User: What is the target, and where does the binder sit?

Model: It is a nucleoside 2-deoxyribosyltransferase from Bacillota. The site is largely helical, with exposed hydrophobic side chains bordered by lysine-rich loops and strands.

User: The target's sequence is: MNKSIFLICPVRNATEVQKQKMEKHISKIESQGHTIYYPARDTDQNDGVGYRICTDNLNAMKAADEIHIFWDPSSTGTLFDLGMAFALKKKLKIVNFEEVEITRSKSFSNMIRHWQNVSVLGDLISAIANSPADDM

The starting 72-residue minibinder is: MLIDPEEYLAGMSTEELREYLKGARRAARNPDDRSSFPMYKDEPNPEHAFRVISAAKRQLVRLLERELAARQ

Here is the predicted structure of the unmutated complex.
């Protein structure tokens, strides 16, 4: 059973620790027989403007069954891609969930935590719809 | 594709909601059925998967109970 995944993540300014965590996640996903689009690896970064990079990421994202995010609010590319995934109504899973803070007022960290919860609710709804009836 | 839970439930008949609530309550009694959740089936952190799935199960039961109460 092969899924296609797009990874929203920092690229240009990713730290070595972040890269190691992302690569561990990617390796696990690929070992399970799924495909995962990693922009640092899979989008040609040779673009002095960035329009083609954004276009390629959008097209890869459109093809994905679900979105995984390595959350880094200091990464403008991460925030841009997050907006695209939101508009496409994609399911979201947070790779570094323990690093996403809960805030007292609105924030993108609160928003993506909620988005992940709605994504899980969607899976639950589908699972119940496919379950045998209790009164069988 | 992301499902809007409230919109989805609002489109069901009252009888469908009652049957669905039975299923949701059954799911809530099964604390570790990760195989039913494609996004968490292979999650390496079992405590994380358990917490997220359990919260979703409780939330779905509450949404269904709320919708049925509103139709009374």
């Amino acid at each position: 059973m092969n899924k296609s995944i797009f990874l929203i993540c920092p690229v240009r300014n990713a730290t070595e620790v972040q890269k190691q965590k992302m690569e561990k996640h990617i390796s696990k996903i690929e070992s399970q027989g799924h495909t995962i689009y990693y922009p640092a690896r899979d989008t040609d970064q040779n673009d002095g403007v960035g329009y083609r990079i954004c276009t390629d990421n959008l097209n890869a994202m459109k093809a994905a069954d679900e979105i995984h995010i390595f959350w880094d609010p200091s990464s403008t590319g991460t925030l841009f891609d997050l907006g695209m995934a939101f508009a496409l109504k994609k399911k979201l899973k947070i790779v570094n969930f323990e690093e996403v803070e809960i805030t007292r007022s609105k924030s993108f960290s609160n928003m993506i935590r909620h988005w992940q919860n709605v994504s899980v609710l969607g899976d639950l709804i589908s699972a119940i719809a496919n379950s045998p009836a209790d009164d069988m | 594709m992301l499902i809007d839970p409230e919109e989805y439930l609002a489109g069901m008949s009252t009888e469908e909601l009652r049957e669905y609530l039975k299923g949701a309550r059954r799911a809530a009694r099964n604390p570790d059925d990760r195989s039913s959740f494609p996004m968490y089936k292979d999650e390496p952190n079992p405590e994380h998967a358990f917490r997220v799935i359990s919260a979703a199960k409780r939330q779905l039961v509450r949404l269904l109970e709320r919708e049925l109460a509103a139709r009374q």

How are the mutants judged?

Model: Each is compared with the best design so far. All structures and outcomes are computed predictions, untested by experiment.

User: With arginine in place of the binder's Pro38, would binding suffer?

Model: Yes, predicted binding suffers. This loop proline touches target Asp123 and makes a backbone hydrogen bond to target Lys3. Arginine keeps neither, and neighbouring Met39 loses contacts too, suggesting that proline's rigidity positions the loop.

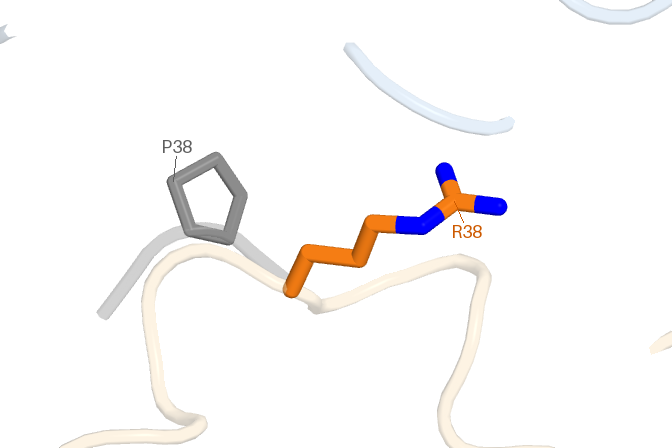
Arginine (orange) in place of Pro38 (gray), old binder overlaid on the new pose, with no target residue (blue) near enough to draw. These views use one predicted model apiece and draw its polar contacts as dashes; the discussion ignores those that don't recur across predictions.

User: Is phenylalanine in place of Tyr8 a help or a liability?

Model: Neither; it is predicted to be neutral. Both rings rest against target Ile125 from the first helix, so the hydroxyl seems dispensable. Tyr8 stays.

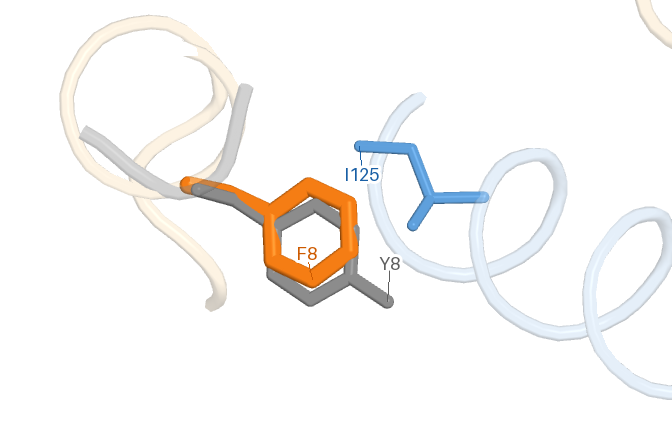
Phenylalanine in place of Tyr8, with target Ile125.

User: With serine in place of Lys41, which way would binding move?

Model: Probably nowhere, by the prediction. Either loop residue only grazes the target, and adjacent Asp42 trades target Gln32 for Ile29 and a salt bridge with Lys93. Lys41 stays.

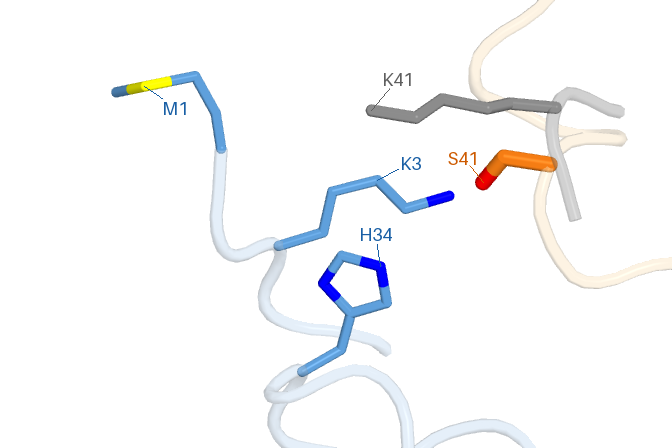
Serine in place of Lys41, with target Met1, Lys3 and His34.

User: Would valine in place of Met39, plus arginine in place of Leu60, hurt binding?

Model: Yes, severely in the prediction, which finds no reliable placement for the binder. Met39 had reached from the loop to target Lys91, Lys93 and Ser119, while Leu60, in the third helix, lay against target Leu124 and Ile125. A charge on that hydrophobic patch could be costly, but either substitution may be responsible.

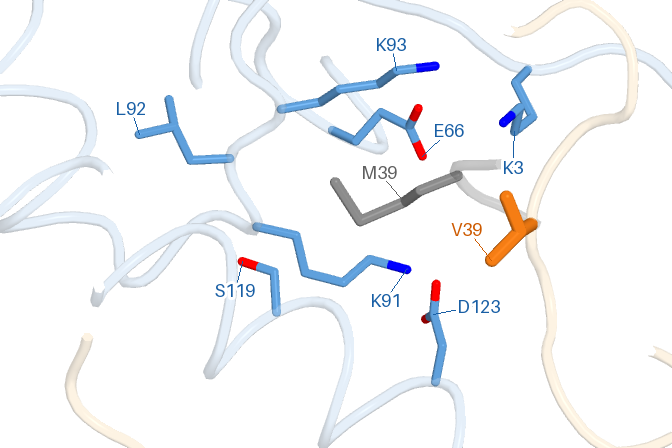
Valine in place of Met39, overlaid on the earlier pose, with target Lys3, Lys91, Lys93 and Asp123.

User: Do glutamate in place of Ala24 and aspartate in place of Pro38 help or hinder?

Model: They are a major predicted liability, leaving no trustworthy pose. Ala24, in the second helix, had skimmed target Ile128, and Pro38 had touched target Asp123. Acids plausibly suit neither neighbour, though their effects cannot be separated.

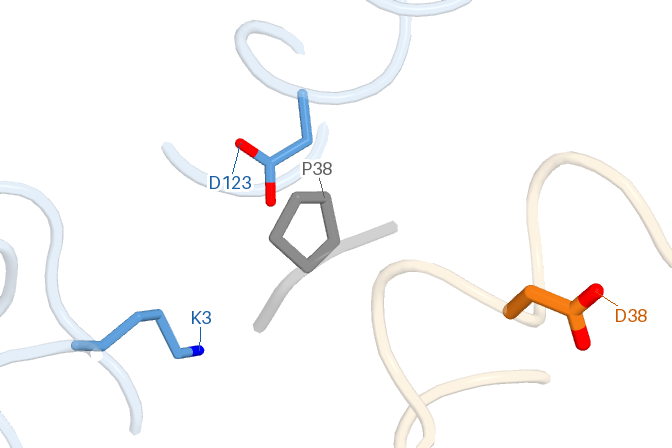
Aspartate in place of Pro38, overlaid on the earlier pose, with target Lys3 and Asp123.

User: Where does binding go with glutamine in place of Met1 and lysine in place of Glu19?

Model: Upward, the prediction says, making this the best design so far. At the binder's tip, glutamine only brushes target Lys89, which methionine lay against. In the second helix, Glu19 had no lasting contact, whereas Lys19 reaches target Met136, as Tyr20 now does while leaving target Ile125. Removing an acid near the target's acidic tail may help, but neither substitution is isolated.

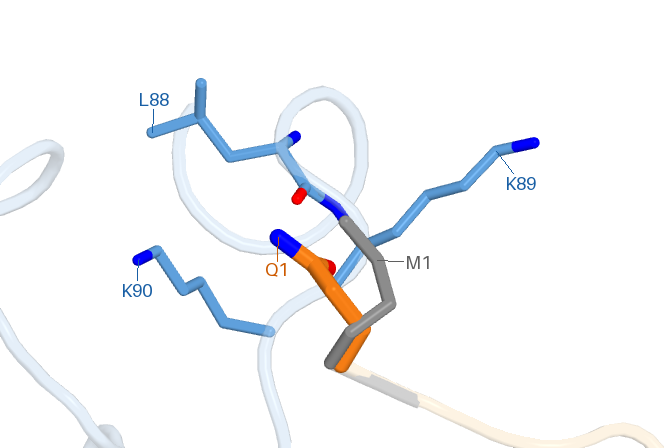
Glutamine in place of Met1, with target Leu88, Lys89 and Lys90.

User: Would leucine in place of Lys57 weaken binding?

Model: Yes, it is expected to. Both side chains meet target Leu124 from the third helix, so leucine finds no new partner, while Lys19 and Tyr20 lose target Met136. The local contacts don't explain the decline.

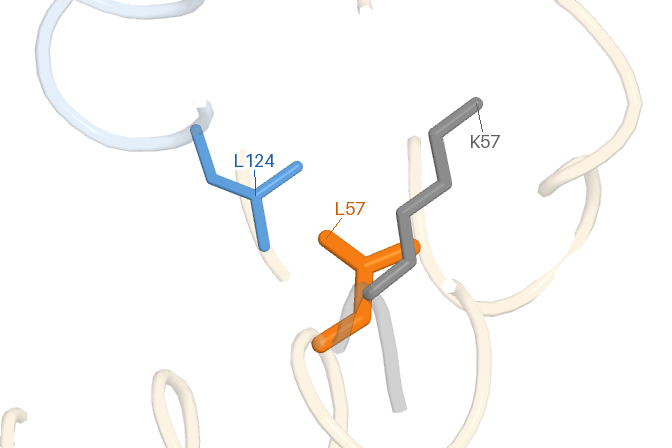
Leucine in place of Lys57, with target Leu124.

User: Are glutamate in place of Tyr40 and tyrosine in place of Leu60 an asset or a liability?

Model: A large liability, as modelled. Tyr60 adds contacts with target Leu121 and Ile128, but in the loop Glu40 abandons target Val120, and Met39 loses its backbone hydrogen bond to target Lys93. The loop's loosened hold may outweigh the added contacts, or Tyr60 may itself fit poorly.

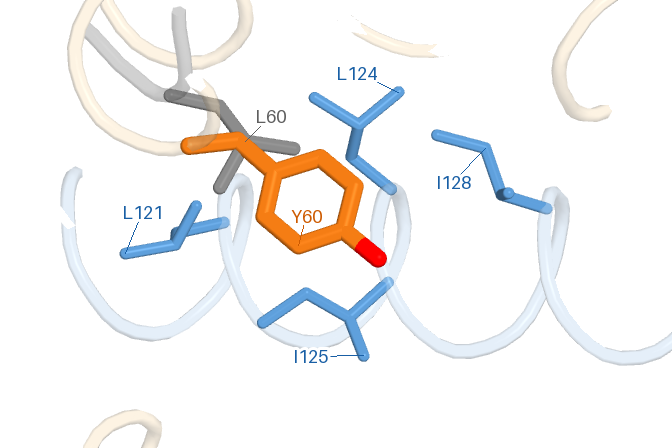
Tyrosine in place of Leu60, with target Leu121, Leu124, Ile125 and Ile128.

User: Suppose the binder acquires glutamate in place of Met39. Which way does binding move?

Model: Predicted binding stays flat. Glutamate still touches target Lys93 but gives up the backbone hydrogen bond to it and the contact with target Ser119. It gains a salt bridge with target Lys3, yet approaches the target's acidic Glu66 and Asp123, so gains and losses may cancel. Met39 stays.

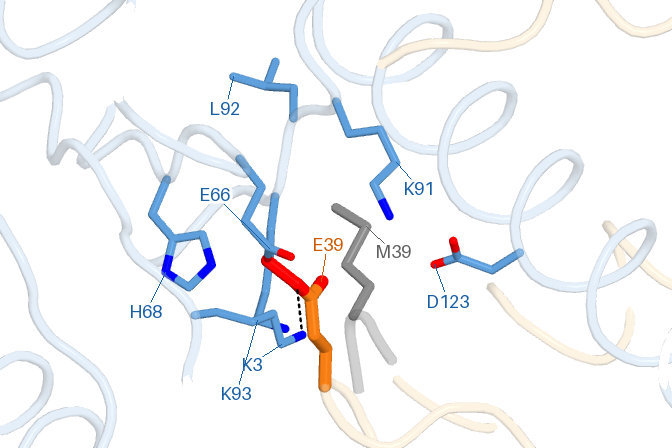
Glutamate in place of Met39, with target Lys3, Glu66, Lys93 and Asp123.

User: Would binding suffer with tryptophan in place of Gln1 and lysine in place of Pro38?

Model: Yes, the prediction is weaker. Tryptophan reaches target Val118 and Gly122, but the binder's Leu2 loses its backbone hydrogen bond to target Lys89, and Ile3 leaves Gly122. Lys38 hydrogen-bonds through its backbone to target Lys3 but drops proline's contact with Asp123. The bulky ring may displace its neighbours, though losing proline could also account for the result.

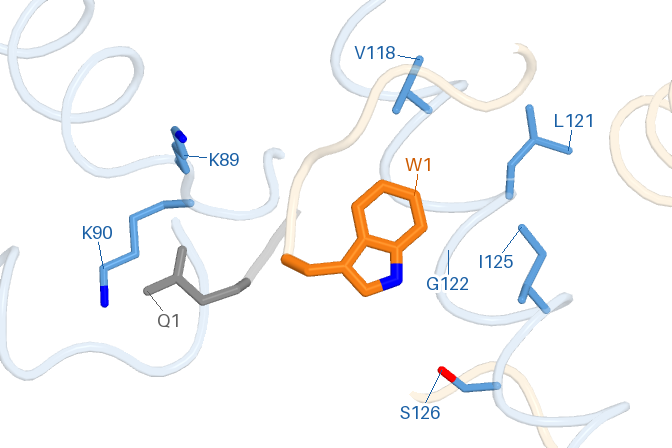
Tryptophan in place of Gln1, with target Lys89, Val118 and Gly122.

User: Does phenylalanine in place of Tyr20 improve binding or impair it?

Model: It improves predicted binding and becomes the best design so far. From the second helix, the ring keeps target Ile128 and Ala129 and exchanges Met136 for Ile125. Without a hydroxyl needing water or a partner, it probably settles more easily among these hydrophobic side chains.

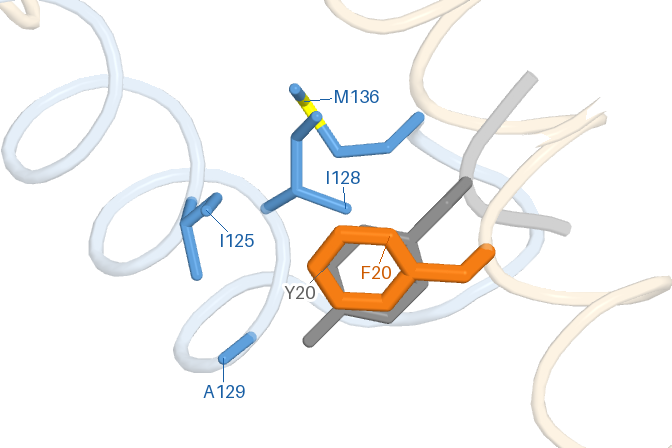
Phenylalanine in place of Tyr20, with target Ile125, Ile128, Ala129 and Met136.

User: Which way do glutamine in place of Tyr40 and isoleucine in place of Leu60 take binding?

Model: Downward, according to the prediction. Ile60 keeps leucine's partners and adds target Leu121. Gln40, however, loses tyrosine's hydrogen bond to target Gln116 and its contact with Lys93, and only skims Val120. Nearby Phe37, Pro38 and Met39 also shed contacts, which hints at the missing ring as the cause without proving it.

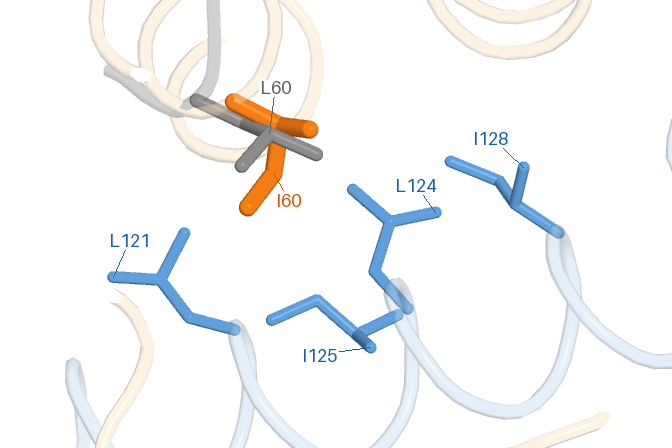
Isoleucine in place of Leu60, with target Leu121, Leu124, Ile125 and Ile128.

User: With Phe20 present, would phenylalanine in place of Tyr8 cost anything?

Model: No, predicted binding holds steady. Either ring again meets target Ile125, and Tyr8 is kept.

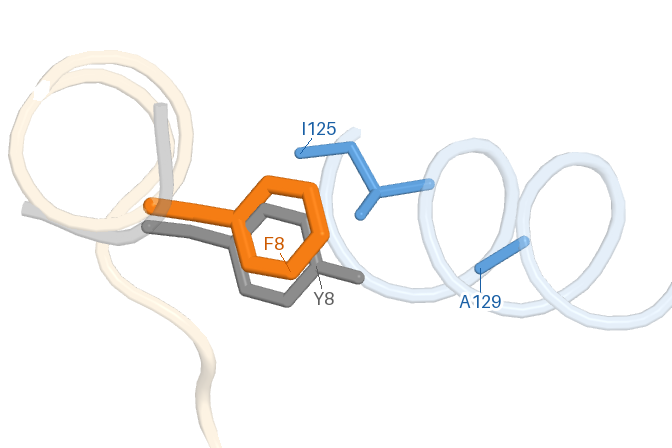
Phenylalanine in place of Tyr8, with target Ile125 and Ala129.

User: Is histidine in place of both Asp42 and Leu60 a gain or a liability?

Model: A severe predicted liability, with no dependable binding arrangement. Asp42 had touched target Gln32 from the loop. A polar ring may be a poor replacement for leucine against target Leu124 and Ile125, but the blame cannot be assigned.

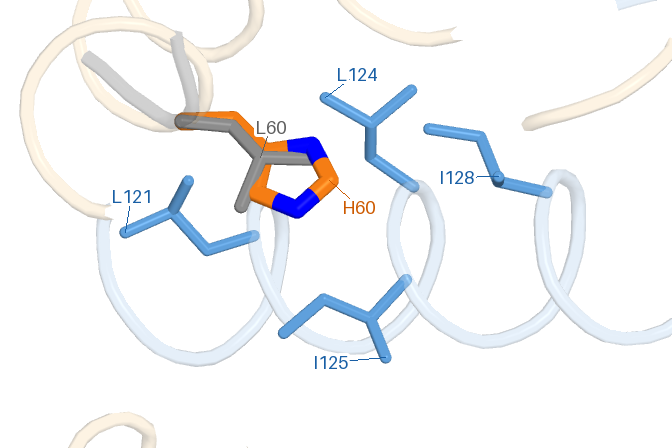
Histidine in place of Leu60, overlaid on the earlier pose, with target Leu121, Leu124, Ile125 and Ile128.

User: How would binding shift with phenylalanine in place of Tyr8 and arginine in place of Lys19?

Model: It is expected to stay level. The ring keeps target Ile125, and in this design neither lysine nor arginine at position 19 holds a lasting contact. Neither substitution is kept.

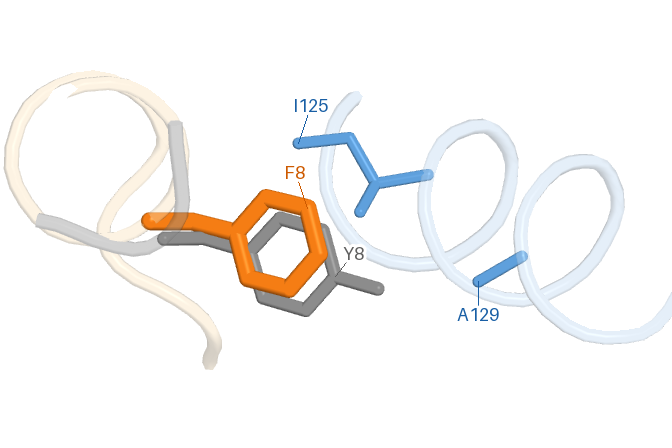
Phenylalanine in place of Tyr8, with target Ile125 and Ala129.

User: Would phenylalanine in place of Ala24 and isoleucine in place of Phe37 harm binding?

Model: Yes, modelled binding falls. Phe24 meets target Leu124 and Ile128, while Leu60 loses Leu124. In the loop, Ile37 keeps target Leu124 but no longer reaches Val120. Crowding by one ring or loss of the other could explain it.

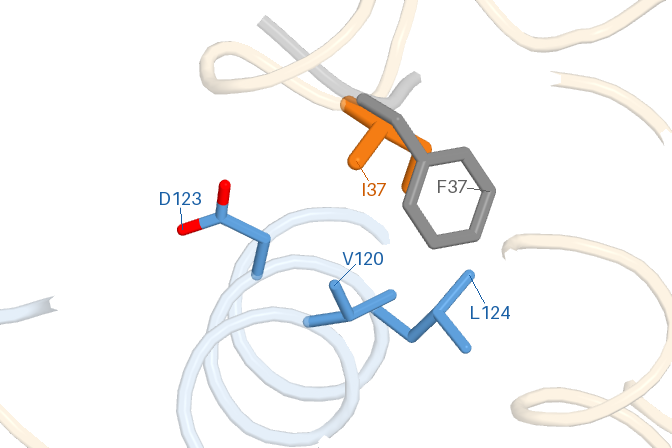
Isoleucine in place of Phe37, with target Val120, Asp123 and Leu124.

User: Which design is best overall?

Model: The one carrying Gln1, Lys19 and Phe20, which is predicted to bind far better than the start: QLIDPEEYLAGMSTEELRKFLKGARRAARNPDDRSSFPMYKDEPNPEHAFRVISAAKRQLVRLLERELAARQ

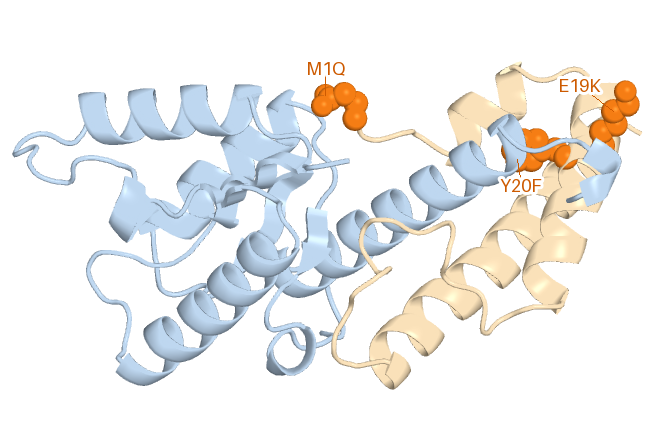
The final complex, target pale blue and binder pale orange, with side chains that differ from the start as orange spheres.

User: What does this target want from a binder?

Model: The predictions favor hydrophobic cover for the target's Val120, Leu121, Leu124, Ile125 and Ile128. On the binder, that means phenylalanine at 20, tyrosine or phenylalanine at 8, and probably Phe37, Tyr40 and Leu60, although those three are only changed in paired substitutions.

They also favor keeping Pro38, Lys57 and the backbone hydrogen bond from Leu2 to target Lys89. Position 39 accepts methionine or glutamate, 41 lysine or serine, and 19 lysine or arginine, with Gln1 and Lys19 supported only as a pair.

They caution against charged residues at 38, against trading the ring at 40 for a smaller polar side chain, and against charged or polar groups at 60. Added bulk at 1, 24 or 60 makes new contacts, yet each such mutant fares worse in the predictions.